Biochemist: The target is an Hha/YmoA family nucleoid-associated regulatory protein from Pectobacterium.

Target sequence: MDFKEKKEMHLYRLRKCSSRDTLEKVIEVGESKYSNEDLQAFNSAADHRLAEIIMGRRYDTIPPAVWTFVR

Starting minibinder: MNKKEIKELVEKIDEILDKLIEKYKKERRLLTFLITFKEDTKEEAEKEGITKEELIKYAEEYGKGKGEYKRGNPKAFKKASKEFIEALKEALK

Here is the predicted structure of the unmutated complex.
Amino acid sequence: MDFKEKKEMHLYRLRKCSSRDTLEKVIEVGESKYSNEDLQAFNSAADHRLAEIIMGRRYDTIPPAVWTFVR
Amino acid sequence: MNKKEIKELVEKIDEILDKLIEKYKKERRLLTFLITFKEDTKEEAEKEGITKEELIKYAEEYGKGKGEYKRGNPKAFKKASKEFIEALKEALK
């Protein structure tokens, strides 16, 4: 399973989080659960979902400019 | 659309990002960003009708990304982003 496929699996589950607080709690659990390439894909999906929550919309791919608003 | 030119540009961007991935491999959040950047750029390059200029602009905007991202190491993100932009400009001379 390549990086994009792993990320999409994680993102699907992370999209159940609707708030930053909920997402941060799920991230803490996931960071202790995953390692190596799985952790990298999980963290990429987590960053993606955080951007979605901040911007109030879903994206297939986060536009590069959106990252300037993620604080 | 010139597929050869897009492929060559992706290879240059991949080379730059692979060097940064190795350089910053101990910065876990930044490592994740750089790997994501590499994969996202390849996906963007596969979009129908993308031009060389559009892919360059995409990569430049992406390289400026997460410098302010609070969850990671903002100083390392800023430094890596600056290094990417400078390397990209040099590669495009």

Structural biologist: All structures and binding effects here are computed and would need experimental confirmation.

Biochemist: How does the binder fare with arginine in place of Glu61 and histidine in place of Tyr62, both in helix 3?

Structural biologist: It probably falls far below the starting design, our reference. His62 still rests against the target's Pro64, but Arg61 only grazes it, and the binder's Tyr69 leaves target Leu50. Either change could be responsible.

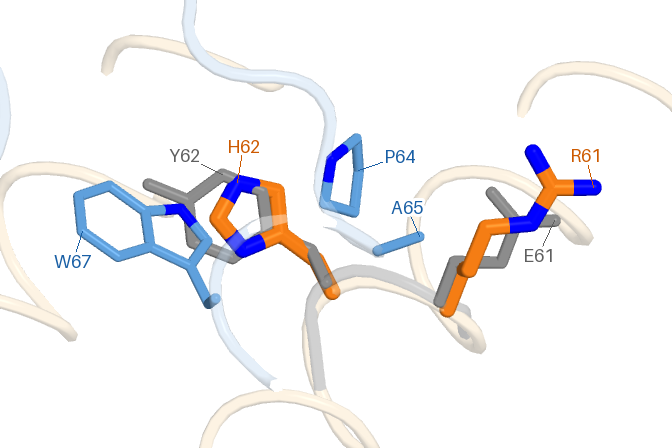
Arginine in place of Glu61 and histidine in place of Tyr62 near target Pro64 and Trp67, with old side chains gray, new ones orange and target residues blue. The close-ups each come from a single predicted structure, whose polar contacts are dashed; only those that persist from model to model count as bonds in the text.

Biochemist: True or false: isoleucine in place of Arg29, glutamine in place of Glu43 and leucine in place of Tyr69 favor binding.

Structural biologist: False; predicted binding is far worse. In helix 2, Ile29 cannot keep the salt bridge to target Glu31, while position 43 stays peripheral. In the loop, Leu69 retains target Val70 but loses Leu50 and the hydrogen bond to Asp47. The lost polar partnerships may contribute.

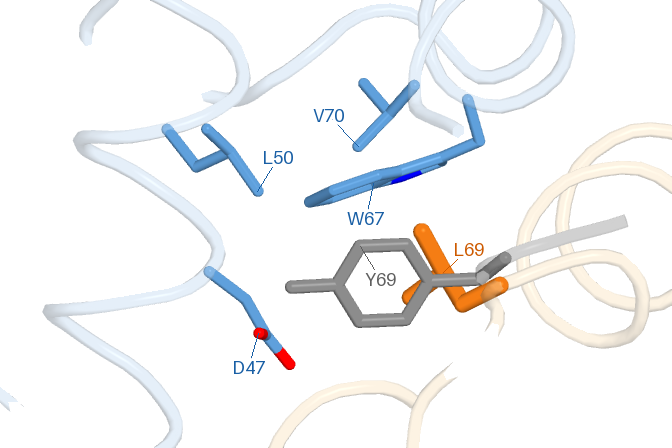
Leucine in place of Tyr69, with target Asp47, Leu50, Trp67 and Val70.

Biochemist: What happens with arginine in place of Glu39, glycine in place of Lys66 and arginine in place of Lys70?

Structural biologist: Predicted affinity falls. Arg39 in helix 2 settles against target Phe3, and the loop's Arg70 keeps touching target Arg71. Gly66 gives up lysine's contact with target Trp67 and salt bridge to Asp47. Glycine might also loosen helix 3, though its effect isn't isolated.

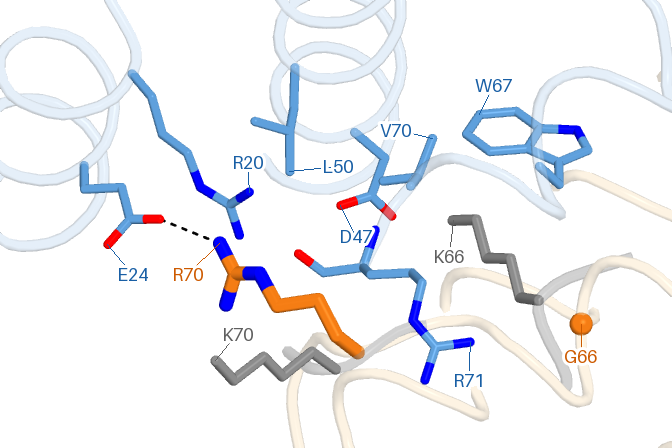
Arginine in place of Lys70 and glycine in place of Lys66, with target residues including Asp47, Trp67 and Arg71.

Biochemist: Leucine in place of Ile35, with glutamine in place of Lys70: gain, loss or wash?

Structural biologist: A predicted gain, making this the reference. Leu35 in helix 2 meets target Phe3 and Gln40, as isoleucine does. Gln70 largely withdraws from target Arg71, and the binder's Tyr69 picks up target Trp67. This step alone cannot assign the credit.

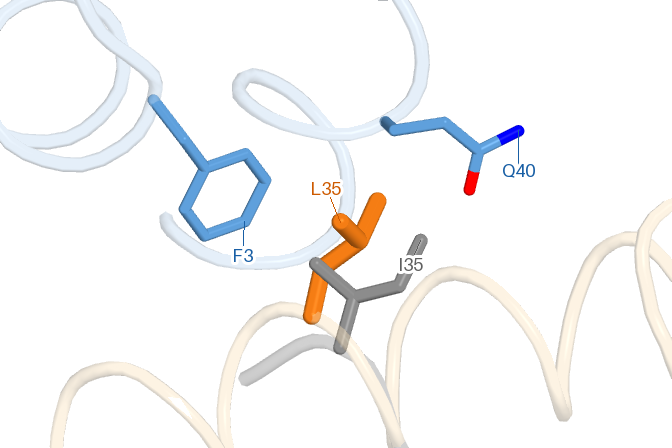
Leucine in place of Ile35, beside target Phe3 and Gln40.

Biochemist: Stronger or weaker with methionine in place of Phe37, alanine in place of Gly65 and lysine in place of Gln70?

Structural biologist: Stronger, by prediction, so all three carry forward. Position 37 in helix 2 stays off the target, position 65 only skims it, and Lys70 regains target Arg71. The binder's Phe33 and Tyr62 now engage target Trp67, Tyr62 with a hydrogen bond, while Lys66 lets go of Trp67 and Asp47. Alanine may steady helix 3, but that is inference.

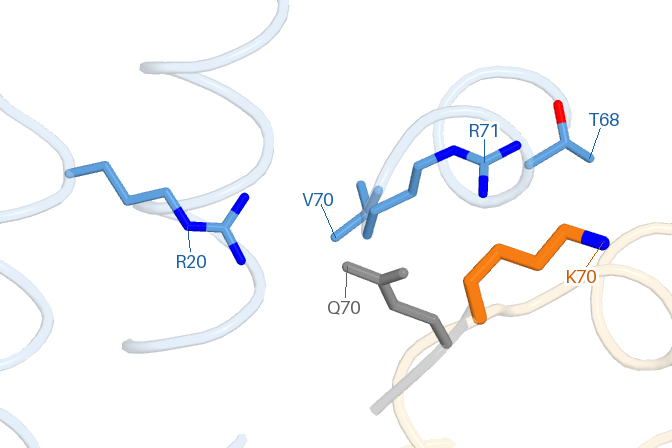
Lysine in place of Gln70, near target Thr68, Val70 and Arg71.

Biochemist: Isoleucine in place of Leu35: keep or toss?

Structural biologist: Toss; modelled binding worsens sharply. Both touch target Phe3 and Gln40, but with isoleucine the binder's Phe33 loses target Trp67 and Tyr62 loses its hydrogen bond. Isoleucine branches closer to the backbone, which may seat helix 2 differently. That suggests leucine helped in the earlier pair.

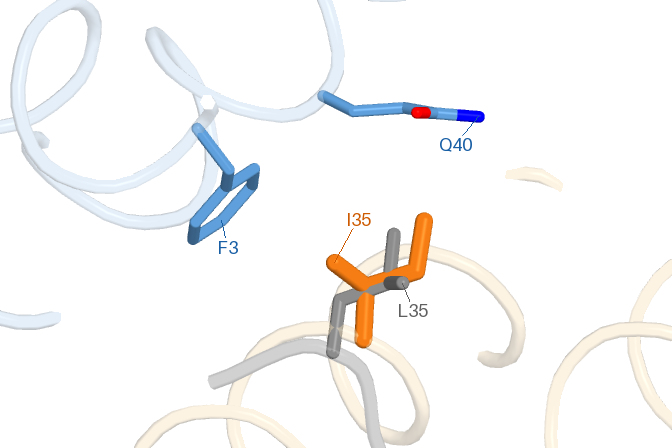
Isoleucine in place of Leu35, beside target Phe3 and Gln40.

Biochemist: How does glutamine in place of Leu35 compare with the reference?

Structural biologist: It probably does far worse. Gln35 keeps target Phe3 and even hydrogen-bonds to Gln40, yet the binder's Phe33 and Tyr62 both leave target Trp67. This position seems to need leucine's shape as well as its nonpolar surface.

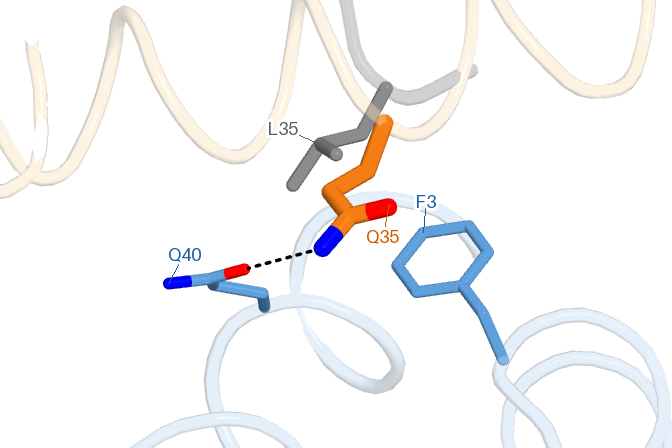
Glutamine in place of Leu35, beside target Phe3 and Gln40.

Biochemist: True or false: aspartate in place of Glu43, tyrosine in place of Glu68 and leucine in place of Arg71 help binding.

Structural biologist: False; the prediction is a large loss. The shorter Asp43 keeps the salt bridge to target Lys4 but not the hydrogen bond to Thr61. Tyr68 in helix 3 loses target Thr68. In the loop, Leu71 abandons target Leu50, Val70 and Arg71, including a hydrogen bond to that arginine's backbone. Any of these could matter.

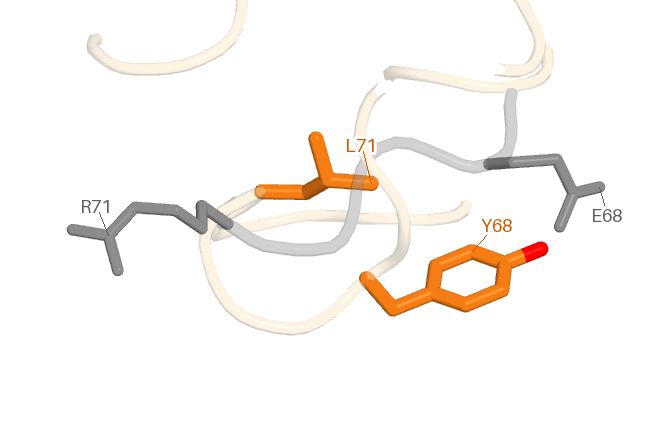
Leucine in place of Arg71 and tyrosine in place of Glu68, with the old binder overlaid on the new pose and no target residue close enough to draw.

Biochemist: What happens to affinity with only phenylalanine in place of Arg71?

Structural biologist: It is predicted to fall steeply. Phe71 removes a positive charge near target Arg20 and still touches target Leu50 and Arg71, but loses Val70 and the backbone hydrogen bond. Arginine's reach and polar tip apparently outweigh the nearby like charge.

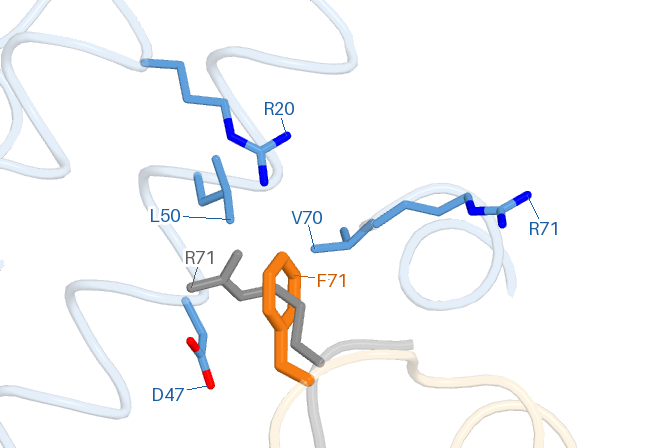
Phenylalanine in place of Arg71, with target Arg20, Leu50, Val70 and Arg71.

Biochemist: Quick check on methionine in place of Lys66: gain, loss or wash?

Structural biologist: A computed gain, and the new reference. Neither side chain holds a steady target contact here, and the binder's Arg29 and Tyr69 actually lose their polar bonds to target Asp47. The contacts don't explain the improvement.

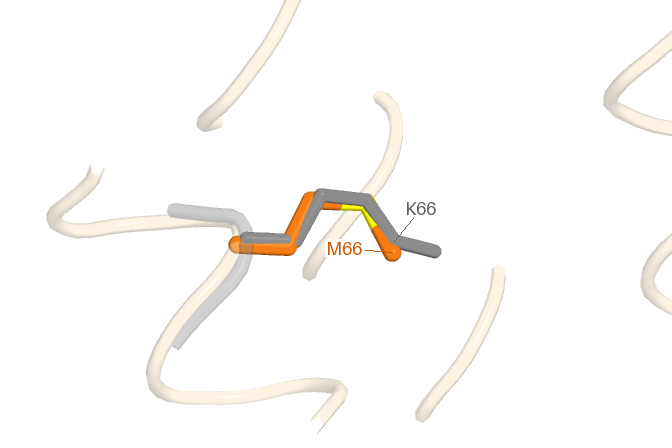
Methionine in place of Lys66, with no target residue close enough to draw.

Biochemist: Does tyrosine in place of Glu43 make a stronger binder or a weaker one?

Structural biologist: Neither; predicted binding is about equal, so Glu43 stays. Tyrosine gives up the salt bridge to target Lys4 and the hydrogen bond to Thr61, but lies against Asp60 and Thr61 and hydrogen-bonds to Asp60. It looks like an even trade.

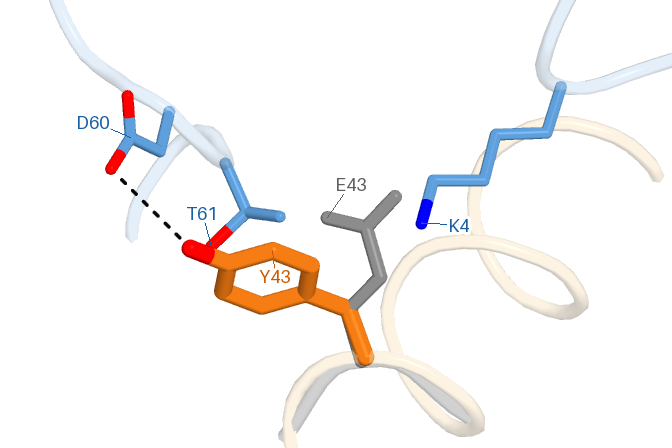
Tyrosine in place of Glu43, with target Lys4, Asp60 and Thr61.

Biochemist: Keep or toss leucine in place of Tyr62?

Structural biologist: Either; modelled binding is about the same, and the reference keeps tyrosine. Leu62 holds target Pro64 but loses Trp67, hydrogen bond included. Perhaps in compensation, the binder's Glu61 closes on Pro64 and its Asp40 forms a salt bridge with target Lys7.

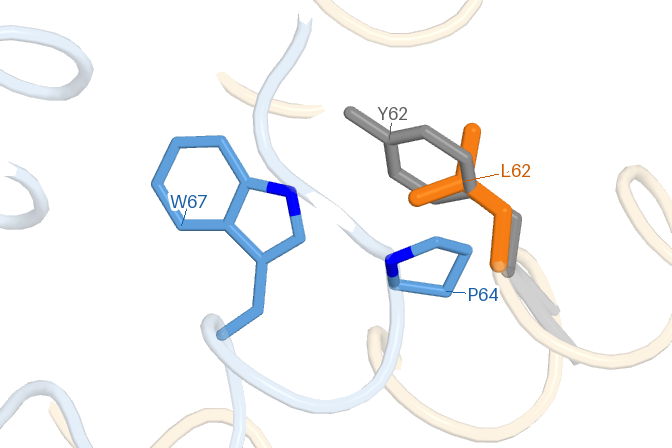
Leucine in place of Tyr62, with target Pro64 and Trp67.

Biochemist: Evaluate leucine in place of Asp40 together with leucine in place of Tyr62.

Structural biologist: The pair probably underperforms badly. Leu62 again keeps only target Pro64, while Leu40 in helix 2 swaps target Thr61 for Trp67. Since Leu62 alone is tolerated, suspicion falls on Leu40, at least in this pairing: it cannot make the possibly compensating salt bridge to target Lys7.

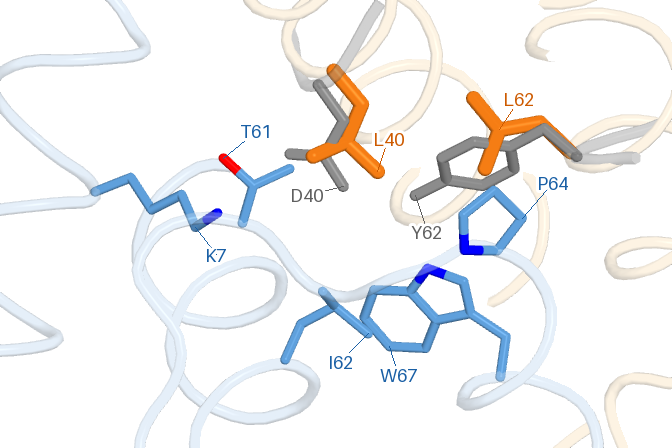
Leucine in place of both Asp40 and Tyr62, with target Lys7, Thr61, Pro64 and Trp67.

Biochemist: True or false: tyrosine in place of Thr32, in helix 2, favors binding.

Structural biologist: False; binding is expected to weaken. Threonine sits against target Asn43 and Ser44. Tyrosine leaves Ser44, reaches Gln40 and hydrogen-bonds to Asn43. Despite that bond, the ring may be too bulky for this spot.

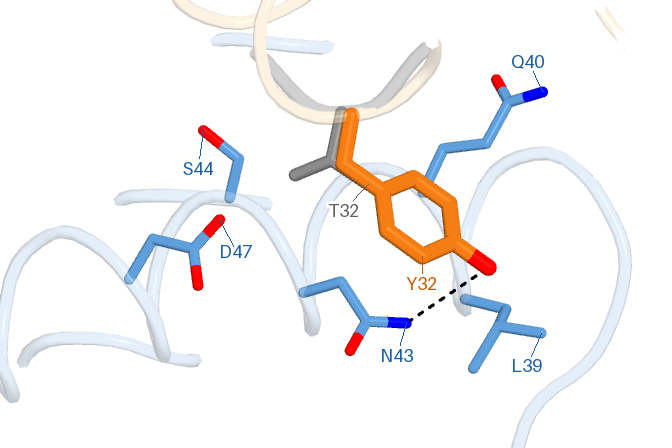
Tyrosine in place of Thr32, with target Gln40, Asn43 and Ser44.

Biochemist: What happens with tyrosine in place of Thr32, serine in place of Thr36 and asparagine in place of Lys70?

Structural biologist: Predicted affinity drops far below the reference. Tyr32 again leaves target Ser44, now without bonding to Asn43. Ser36 in helix 2 preserves the hydrogen bond to Ser44, while the shorter Asn70 only brushes target Val70 and Arg71. Either added change could deepen the loss.

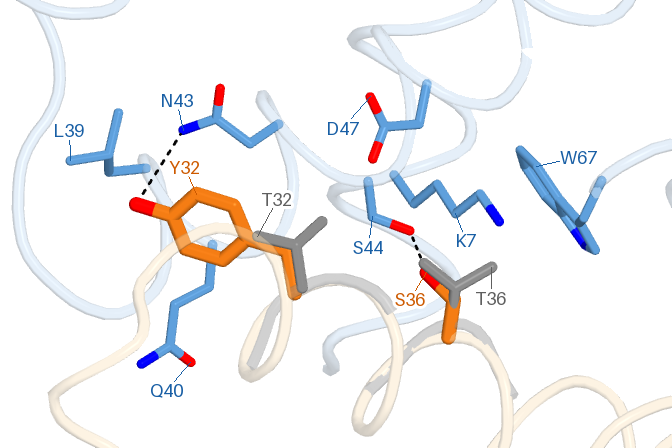
Tyrosine in place of Thr32 and serine in place of Thr36, with target Gln40, Asn43 and Ser44.

Biochemist: Gain, loss or wash for leucine in place of Glu61, isoleucine in place of Tyr62 and arginine in place of Tyr69?

Structural biologist: A large predicted loss. Leu61 and Ile62 cover target Pro64, and Ile62 touches Trp67 without tyrosine's hydrogen bond. Arg69 trades Trp67 for a salt bridge to target Asp47, while the binder's Arg71 slips off target Leu50 and Val70. A displaced loop may cost more than the new bridge returns.

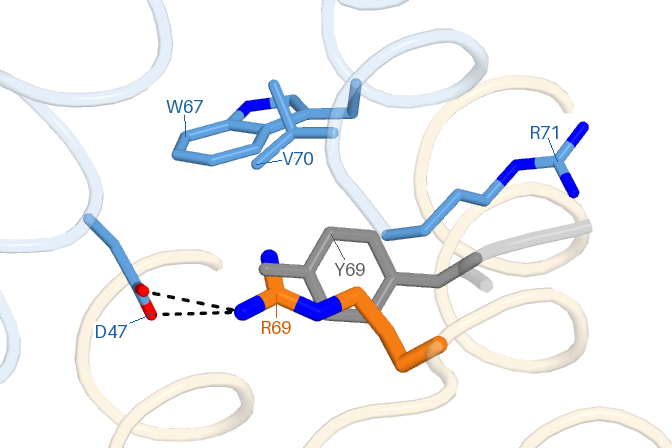
Arginine in place of Tyr69, with target Asp47, Trp67 and Val70.

Biochemist: Stronger or weaker with tryptophan in place of Arg71?

Structural biologist: Weaker, in the model. Tryptophan keeps target Leu50, Val70 and Arg71 and removes the like charge near Arg20, so the contacts offer no clear explanation. As with phenylalanine, a rigid ring may fit less well than a long, flexible chain.

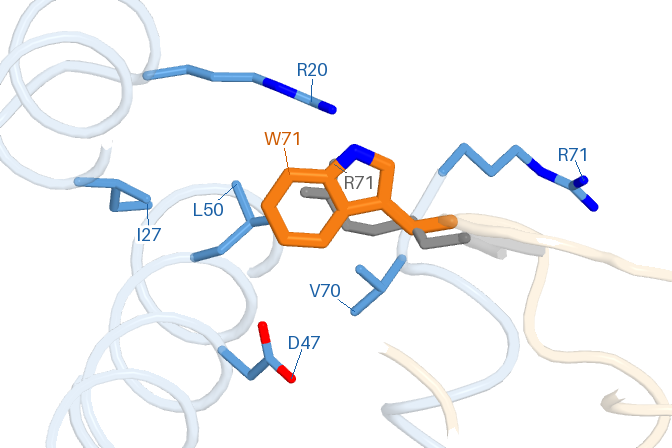
Tryptophan in place of Arg71, with target Arg20, Leu50, Val70 and Arg71.

Biochemist: Which design comes out best?

Structural biologist: The one carrying Leu35, Met37, Ala65 and Met66, with Lys70 restored. It is predicted to bind far better than the start, through a confidently modelled interface.

Its sequence: MNKKEIKELVEKIDEILDKLIEKYKKERRLLTFLLTMKEDTKEEAEKEGITKEELIKYAEEYGKAMGEYKRGNPKAFKKASKEFIEALKEALK

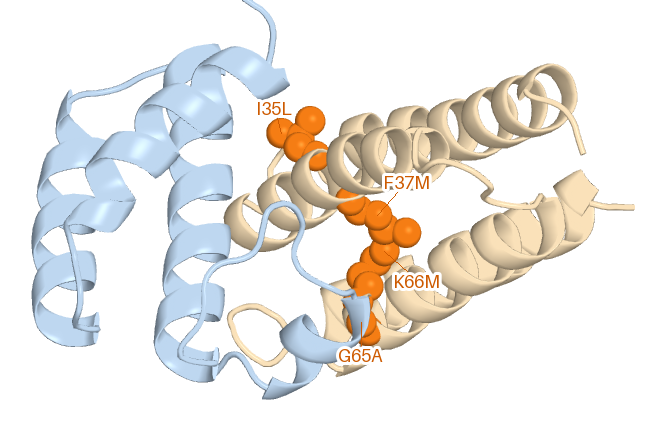
The final complex, with the target pale blue, the binder pale orange and side chains that differ from the start as orange spheres.

Biochemist: So what does this target want from a binder?

Structural biologist: On helix 2, the predictions favor leucine at 35 against target Phe3 and Gln40, compact Thr32 against Asn43 and Ser44, and a hydroxyl at 36 for Ser44. Asp40 suits the area by target Thr61, where position 43 accepts glutamate or tyrosine.

The binder's Phe33, Tyr62 and Tyr69 gather aromatic rings around target Trp67, though leucine at 62, touching only Pro64, does about as well. In the loop, the favored designs keep Lys70 against target Arg71 and arginine at 71 across target Leu50, Val70 and Arg71. Methionine beats lysine at 66 without any steady contact.

The predictions disfavor isoleucine or glutamine at 35, tyrosine at 32 and aromatic rings at 71. Replacing Asp40 or Tyr69 also looks risky, though both are tested only in combinations. An extra hydrogen bond or salt bridge does not by itself mean better predicted binding.